Engineer: The target is a transcription elongation factor from Acetobacteraceae, or possibly one domain of it: MSRAFVSEEAEENRASAVPERPVSAHPNLVTPNGLALIDSALASAQAALADTASDDTVRPRRLRDLRYWQARRATAMPIEARTSAPDEVVFGVLVTVKRGRTTSHFRIVGEDEADPAQGLLSYISPLAAALLGAEAGETVEIEGREPVQVLAIDV

The starting binder is a 123-residue nanobody: QLQLQESGPGLVKPSETLSLTCTVSGGSINNPLVAVGWIRQPPGKGLEWIGHIWKNGFTNYNPSLENRVTISVDTSKNQFSLKLSSVTAADTAVYYCARTWYMPIYSPIRTVRGQGTLVTVSS

The predicted pose of the binder on its target:
């Protein structure tokens, strides 16, 4: 299972073999803001690596992070902002929903832009999966949870 | 209201190409989370999946048909098509077009199907 030897090369190889940060297998859909965030993260990863000495123990992590954001930028599929509300929930729209007595607003966004506390819902989340393709007035369910009613779809 | 409408000839001669068009209204096919495609039901048999196509042009076809089938999309007209070459009487069926939303990693979450159109292959 584990390696049997601990030479200086083996220790550096273990450090340089820091587990790869997995790149999502989902299509990398991005809003205009999501693309800007990825570009910013890529630039930050480049700057962090540039400030890292060649023998710094953090360097393998900086390289891993750079590879991650390079992949995210390379696979980004920009979705243009819409000028009018569609008839069904699609990526990038603002959705008003009712769950029980609570009304909430979510924008359906890409994985890197997601921030539930800010109302930015990843398009791959269980809630987004239930909402995608729904029309205003439709009620959808997520396993074992209160039904969610789509009240409005906006841009 | 999302609706799908099949159109095309109801009679095709053997060895010719079956060609159908599906027109979509009330929803877009220019959507990276949507695949559009075709299914058919031969007389007295169950439904048979033919294939589907994504916005980026990626296709999946039923292996038993893949050397004869082409599905294409025209996003500007919100239409997609089926061509099935070298038809025989075994290709007589009701043909349905379909539009499916997929959860990323290709799990279908919602499908709307057309009413179907009978295509007869006869001499």
């Amino acid at each position: 299972m584990s390696r049997a030897f601990v030479s200086e090369e083996a220790e550096e190889n273990r450090a340089s073999a820091v587990p790869e940060r997995p790149v999502s297998a989902h299509p990398n859909l991005v809003t205009p803001n999501g693309l800007a965030l990825i570009d910013s993260a890529l630039a930050s990863a480049q700057a962090a690596l540039a400030d890292t000495a060649s023998d710094d123990t953090v360097r393998p992590r900086r390289l891993r992070d750079l590879r991650y954001w390079q992949a995210r930028r390379a696979t980004a599929m920009p979705i243009e902002a819409r000028t009018s509300a569609p008839d069904e929930v699609v990526f990038g729209v603002l959705v008003t929903v009712k769950r029980g007595r609570t009304t909430s607003h979510f924008r359906i966004v890409g994985e890197d832009e997601a921030d539930p506390a800010q109302g930015l819902l990843s398009y791959i989340s269980p809630l987004a999966a239930a909402l995608l393709g729904a029309e205003a007035g439709e009620t959808v369910e997520i396993e074992g949870r209160e039904p969610v009613q789509v009240l409005a779809i906006d841009v | 209201q999302l609706q799908l409408q099949e159109s095309g000839p109801g009679l095709v001669k053997p060895s010719e190409t079956l060609s159908l068009t599906c027109t979509v209204s009330g929803g877009s096919i220019n959507n990276p989370l949507v695949a559009v495609g075709w299914i058919r039901q031969p007389p007295g048999k169950g439904l048979e999946w033919i294939g589907h196509i994504w916005k980026n042009g990626f296709t999946n076809y039923n292996p038993s048909l893949e050397n004869r089938v082409t599905i294409s999309v025209d996003t500007s007209k919100n239409q997609f098509s089926l061509k099935l070459s070298s038809v025989t009487a075994a290709d007589t069926a009701v043909y349905y077009c379909a539009r499916t939303w997929y959860m990323p990693i290709y799990s279908p979450i919602r499908t709307v199907r057309g009413q179907g159109t009978l295509v007869t292959v006869s001499s």

Where do they meet?

Analyst: Numbering each chain sequentially, with no antibody scheme, the site is mostly target loops, around H26, L29, E88 and the stretch from Y123 to E138. The binder reaches it mainly through CDR3, with help from CDR1. All structures and binding effects here are computed, not measured.

Engineer: The start is our working design. In its CDR3, R110 forms a salt bridge with target E138, hydrogen-bonds to the L132 backbone and lies against G133 and A134. Does R110->Y weaken or strengthen binding?

Analyst: It greatly weakens predicted binding, and the variant has no reliable placement on the target. Tyrosine lacks the positive charge that probably holds this position against E138.

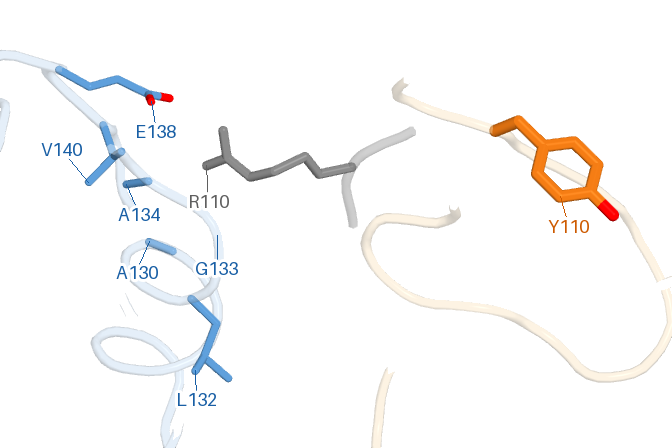
R110->Y overlaid on the earlier pose near target L132, G133, A134 and E138, with the old side chain gray, the new one orange and target residues blue. These views use one predicted model apiece and draw its polar contacts as dashes; some don't hold up in repeat predictions, and the text doesn't count them.

Engineer: CDR3's W101 hydrogen-bonds to target E88 and rests against it, V90, L132 and G133. How does W101->T fare against the working design?

Analyst: Far worse in the prediction, with no dependable bound arrangement. Threonine is presumably too small to cover the surface beneath the indole ring.

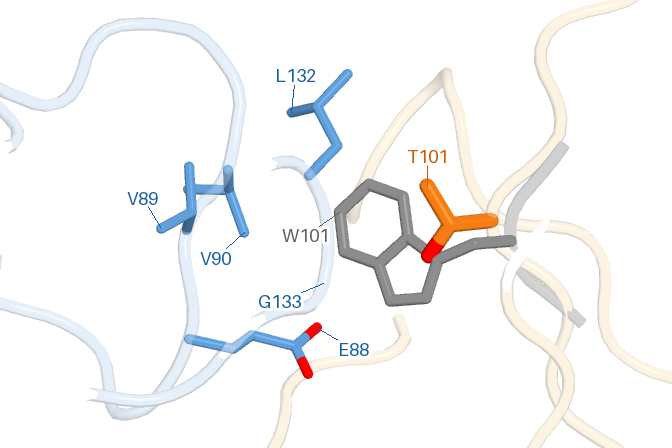
W101->T beside target E88, V90, L132 and G133.

Engineer: Back at binder R110, the partner of target E138, in what direction would R110->G move binding?

Analyst: Steeply downward, as modelled, and the pose becomes uncertain. With both a bulky ring and no side chain faring badly, the likely need is arginine's charge and hydrogen bonding.

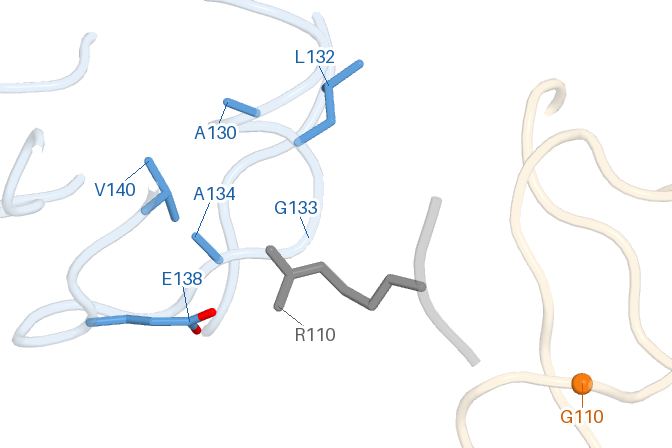
R110->G overlaid on the earlier pose near target L132, A134 and E138.

Engineer: CDR3's R99 makes a salt bridge with target E88, as R110 does with target E138. Is R99->N with R110->V likely to hurt the interaction?

Analyst: Yes, it is predicted to hurt badly, and no convincing complex emerges. Removing both positive partners of those glutamates is a plausible cause, though the pair doesn't reveal each mutation's share.

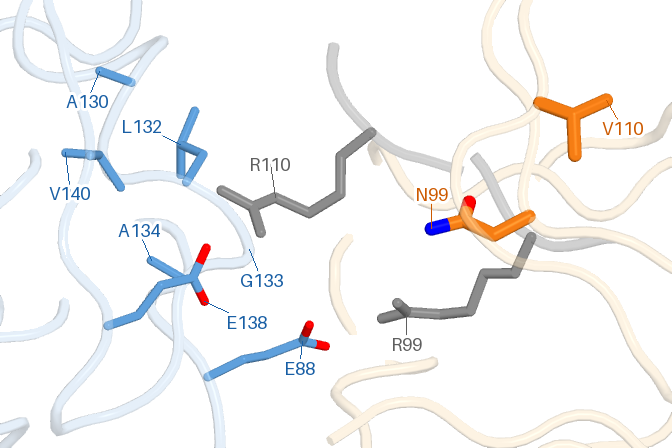
R99->N and R110->V overlaid on the earlier pose near target E88, L132 and E138.

Engineer: Binder W101 spans target E88, V90, L132 and G133. Up, down or flat: how does W101->Y affect binding?

Analyst: Down, by prediction. Tyrosine still meets target L132 and G133 and hydrogen-bonds to the V89 backbone, but loses E88 and V90. A smaller aromatic seems to replace tryptophan only in part, so the working design remains the start.

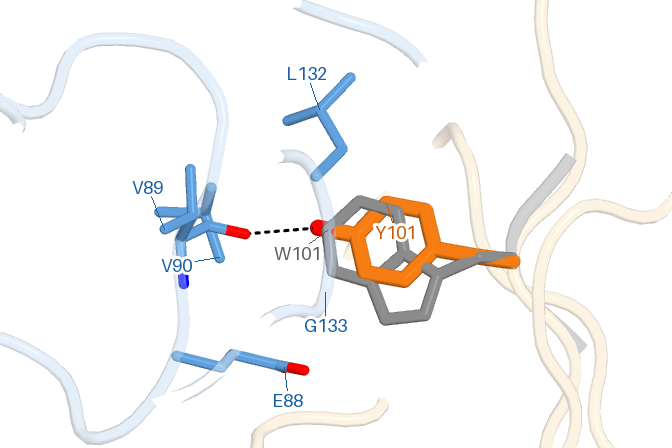
W101->Y beside target E88, V89, V90, L132 and G133.

Engineer: In CDR2, neither K55 nor F58 contacts the target consistently. If K55->Y and F58->S were made together, would binding suffer?

Analyst: No, predicted binding would improve greatly, and both mutations enter the working design. Y55 only grazes target M77 and S58 has no regular partner, so the contacts don't explain the gain, and neither mutation can be credited alone.

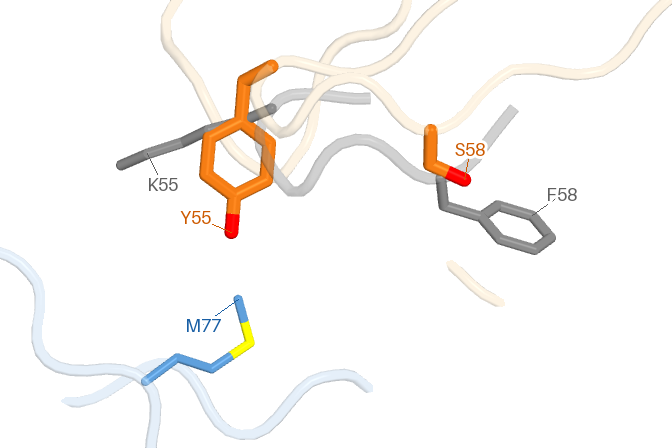
K55->Y and F58->S with target M77.

Engineer: CDR3's S107 also has no lasting target contact. Does S107->G weaken or strengthen binding?

Analyst: It strengthens modelled binding and is kept. Glycine makes no steady contact itself, but binder Y106 gains a hydrogen bond to the target's I124 backbone, while binder W101 loses its packing against target E88. Glycine's flexibility may let the loop settle more favorably.

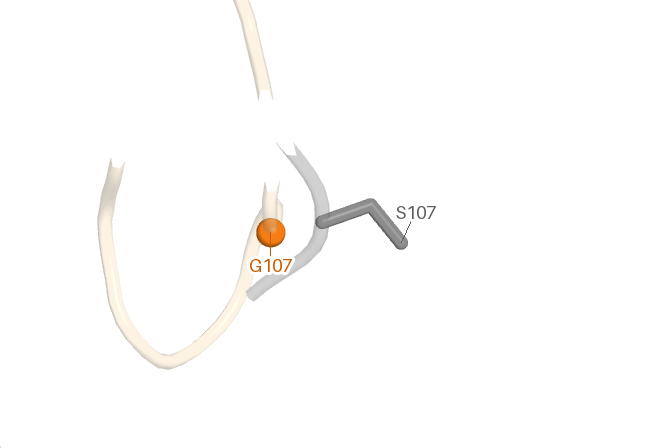
S107->G, with no target residue near enough to draw.

Engineer: In CDR3, M103 now lies against target Y123, I124 and A129, while Y106 bonds to the target's I124 backbone and touches A129. How does M103->I with Y106->M fare?

Analyst: About equally in the prediction, so neither is kept. Both new side chains meet target A129, I103 also reaches target L132, and binder W101 regains its packing on target E88. These contacts may offset the lost ones, including the hydrogen bond.

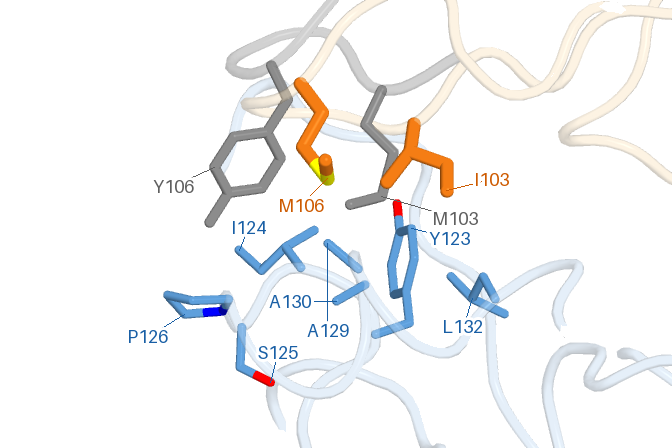
M103->I and Y106->M near target Y123, I124, A129 and L132.

Engineer: CDR1's L33 sits against target L29 and Y123, and CDR2's Y55 brushes target M77. Which way, if any, would L33->I with Y55->L move binding?

Analyst: Computed binding stays put, as does the working design. I33 retains both partners and adds target P27, while L55 has no consistent contact. Isoleucine probably serves this hydrophobic patch much as leucine does.

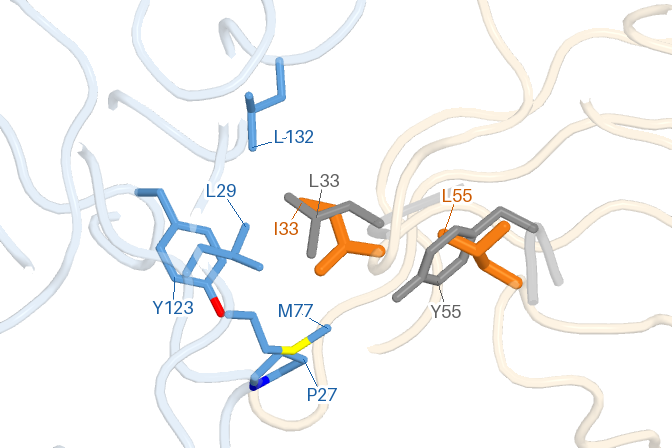
L33->I and Y55->L near target P27, L29, M77 and Y123.

Engineer: CDR1's P32 rests on target L29. Is P32->I likely to hurt?

Analyst: No, the predicted interaction is about the same, and proline stays. Isoleucine touches target P27 and M77 as well as L29, but extra nonpolar contact here apparently adds little.

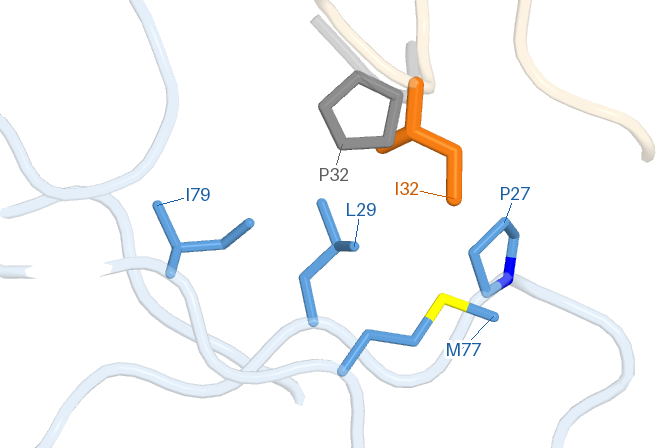
P32->I beside target P27, L29, M77 and I79.

Engineer: CDR3's P104 lies against target H26 and P27. Up, down or flat for P104->L?

Analyst: Up, as modelled, and L104 joins the working design. Leucine contacts target A25 and H26. The gain may come from freeing the backbone of proline's ring constraint, so the new packing need not be the cause.

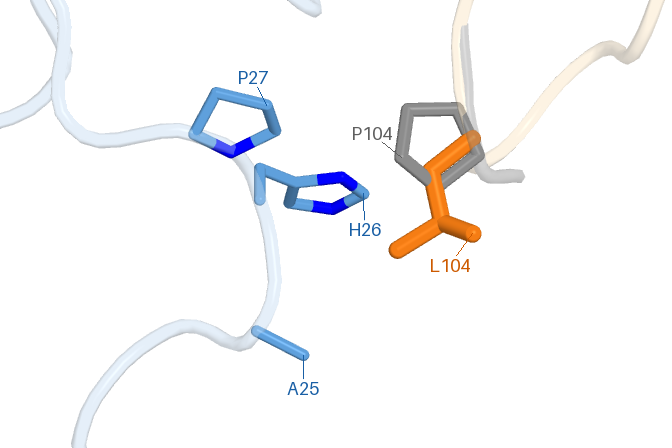
P104->L beside target A25, H26 and P27.

Engineer: Binder R99 still pairs with target E88. Would binding suffer with R99->F?

Analyst: Yes, it is expected to suffer severely, and the binder can no longer be placed with confidence. Phenylalanine offers a carboxylate neither charge nor hydrogen bonds, which suggests this salt bridge matters in its own right.

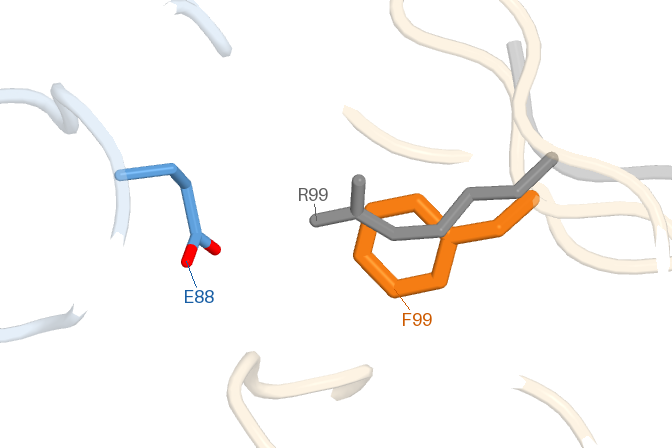
R99->F beside target E88.

Engineer: Binder Y55 has only that glancing contact with target M77. Does Y55->H weaken or strengthen binding?

Analyst: Neither; predicted binding is steady, and tyrosine remains. Histidine, like leucine earlier, has no regular target contact, so touching M77 appears dispensable.

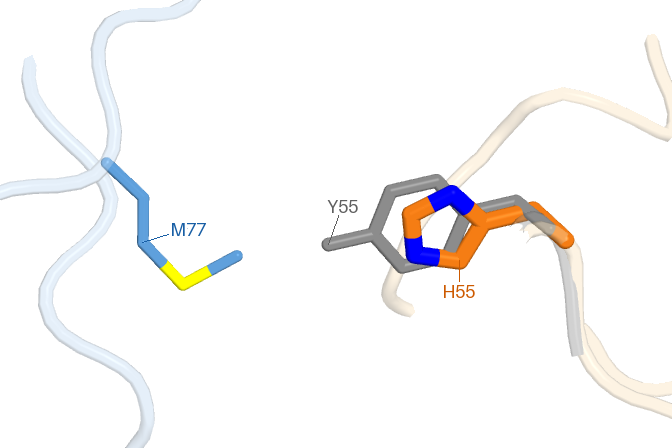
Y55->H near target M77.

Engineer: Binder L104 sits against target A25 and H26. How does L104->N compare with the working design?

Analyst: It is predicted to fare about equally, so leucine stays. Asparagine holds neither contact, which supports the idea that losing proline matters more here than gaining hydrophobic packing.

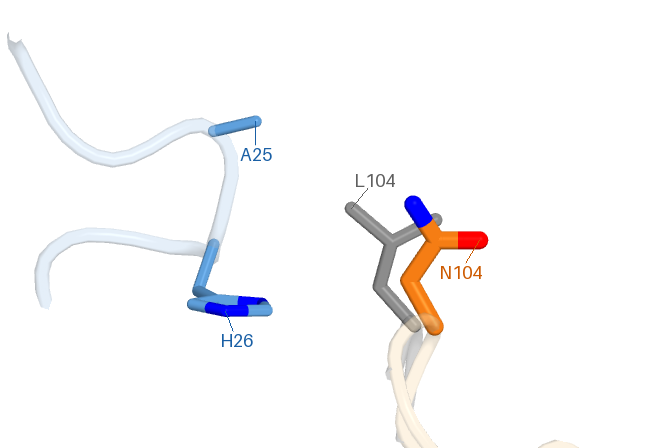
L104->N near target A25 and H26.

Engineer: CDR3's I109 leans on target A129. In what direction, if any, would I109->L move binding?

Analyst: No real direction in the prediction, and the mutation isn't kept. Leucine also meets A129, whose small nonpolar side chain seems to accept either shape.

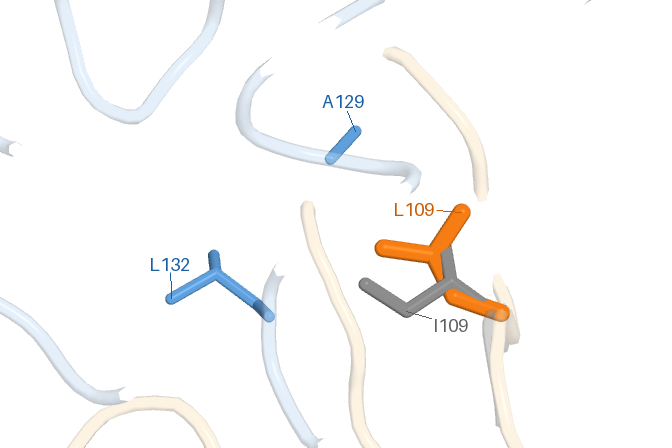
I109->L beside target A129 and L132.

Engineer: CDR1's G27 just skims target E88. Is G27->E likely to hurt the interaction?

Analyst: Yes, the computed loss is large. The new glutamate forms a salt bridge with target R82 but also presses against the negatively charged E88. Repulsion probably outweighs the new pairing, and losing glycine's flexibility may add to the cost.

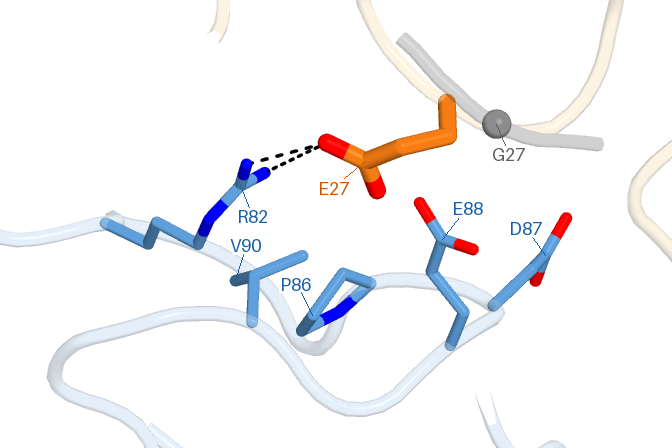
G27->E near target R82, D87 and E88.

Engineer: Also in CDR1, N31 lightly touches target V90. Up, down or flat for N31->M?

Analyst: Down, by prediction, so asparagine stays. Methionine packs against V90, and binder W101 gains a hydrogen bond to target E88. Those contacts look favorable and don't account for the decline.

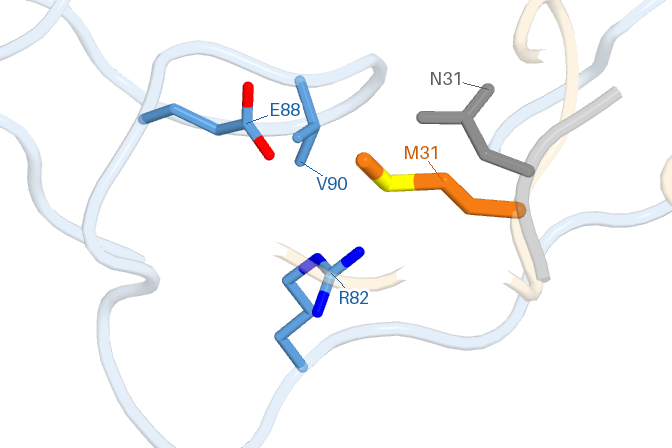
N31->M near target R82, E88 and V90.

Engineer: Binder R99 bridges to target E88, and binder I109 rests on target A129. If R99->H and I109->V were made together, would binding suffer?

Analyst: Yes, modelled binding would suffer greatly. Histidine has no stable target contact, and valine scarcely reaches A129. The lost salt bridge is the likelier cause, given R99->F, but valine's effect isn't isolated.

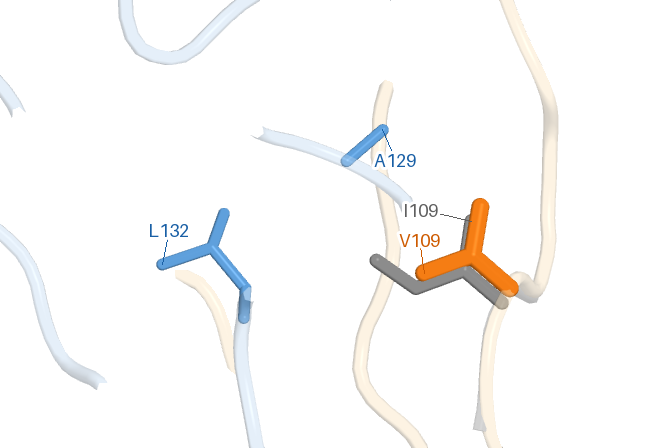
I109->V beside target A129 and L132.

Engineer: Which variant ranks best overall?

Analyst: The working design carrying K55->Y, F58->S, P104->L and S107->G. It is predicted to bind far better than the start, with a confidently modelled interface: QLQLQESGPGLVKPSETLSLTCTVSGGSINNPLVAVGWIRQPPGKGLEWIGHIWYNGSTNYNPSLENRVTISVDTSKNQFSLKLSSVTAADTAVYYCARTWYMLIYGPIRTVRGQGTLVTVSS

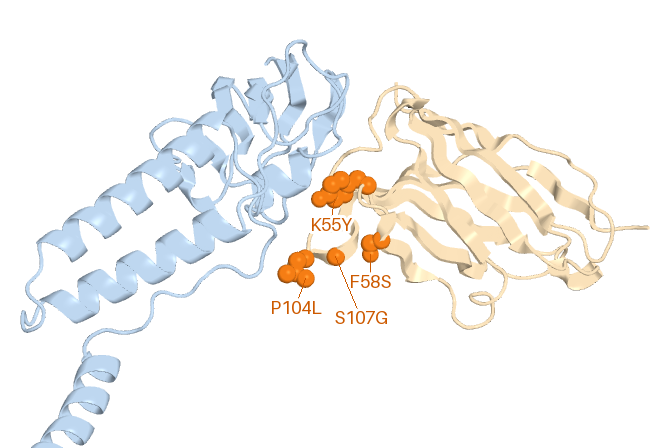
The whole final complex, with the target pale blue, the binder pale orange and side chains that differ from the start as orange spheres.

Engineer: What does this target want from a binder?

Analyst: The predictions favor a CDR3 with two arginines and a large aromatic. Binder R99 pairs with target E88, binder R110 pairs with target E138 and bonds to the A130 and L132 backbone, and binder W101 covers target V90, L132 and G133. Around them, binder positions 32, 33, 103, 106 and 109 supply largely nonpolar contact with target L29, Y123, I124 and A129, and tolerate the hydrophobic alternatives tried.

They also favor glycine at binder position 107 and leucine or asparagine over proline at 104, probably for loop shape. In CDR2 they prefer Y55 with S58 to the original pair, though tyrosine itself isn't required. The binder changes to avoid are replacing either arginine, shrinking W101, putting methionine at 31, and placing a negative charge at 27, next to target E88.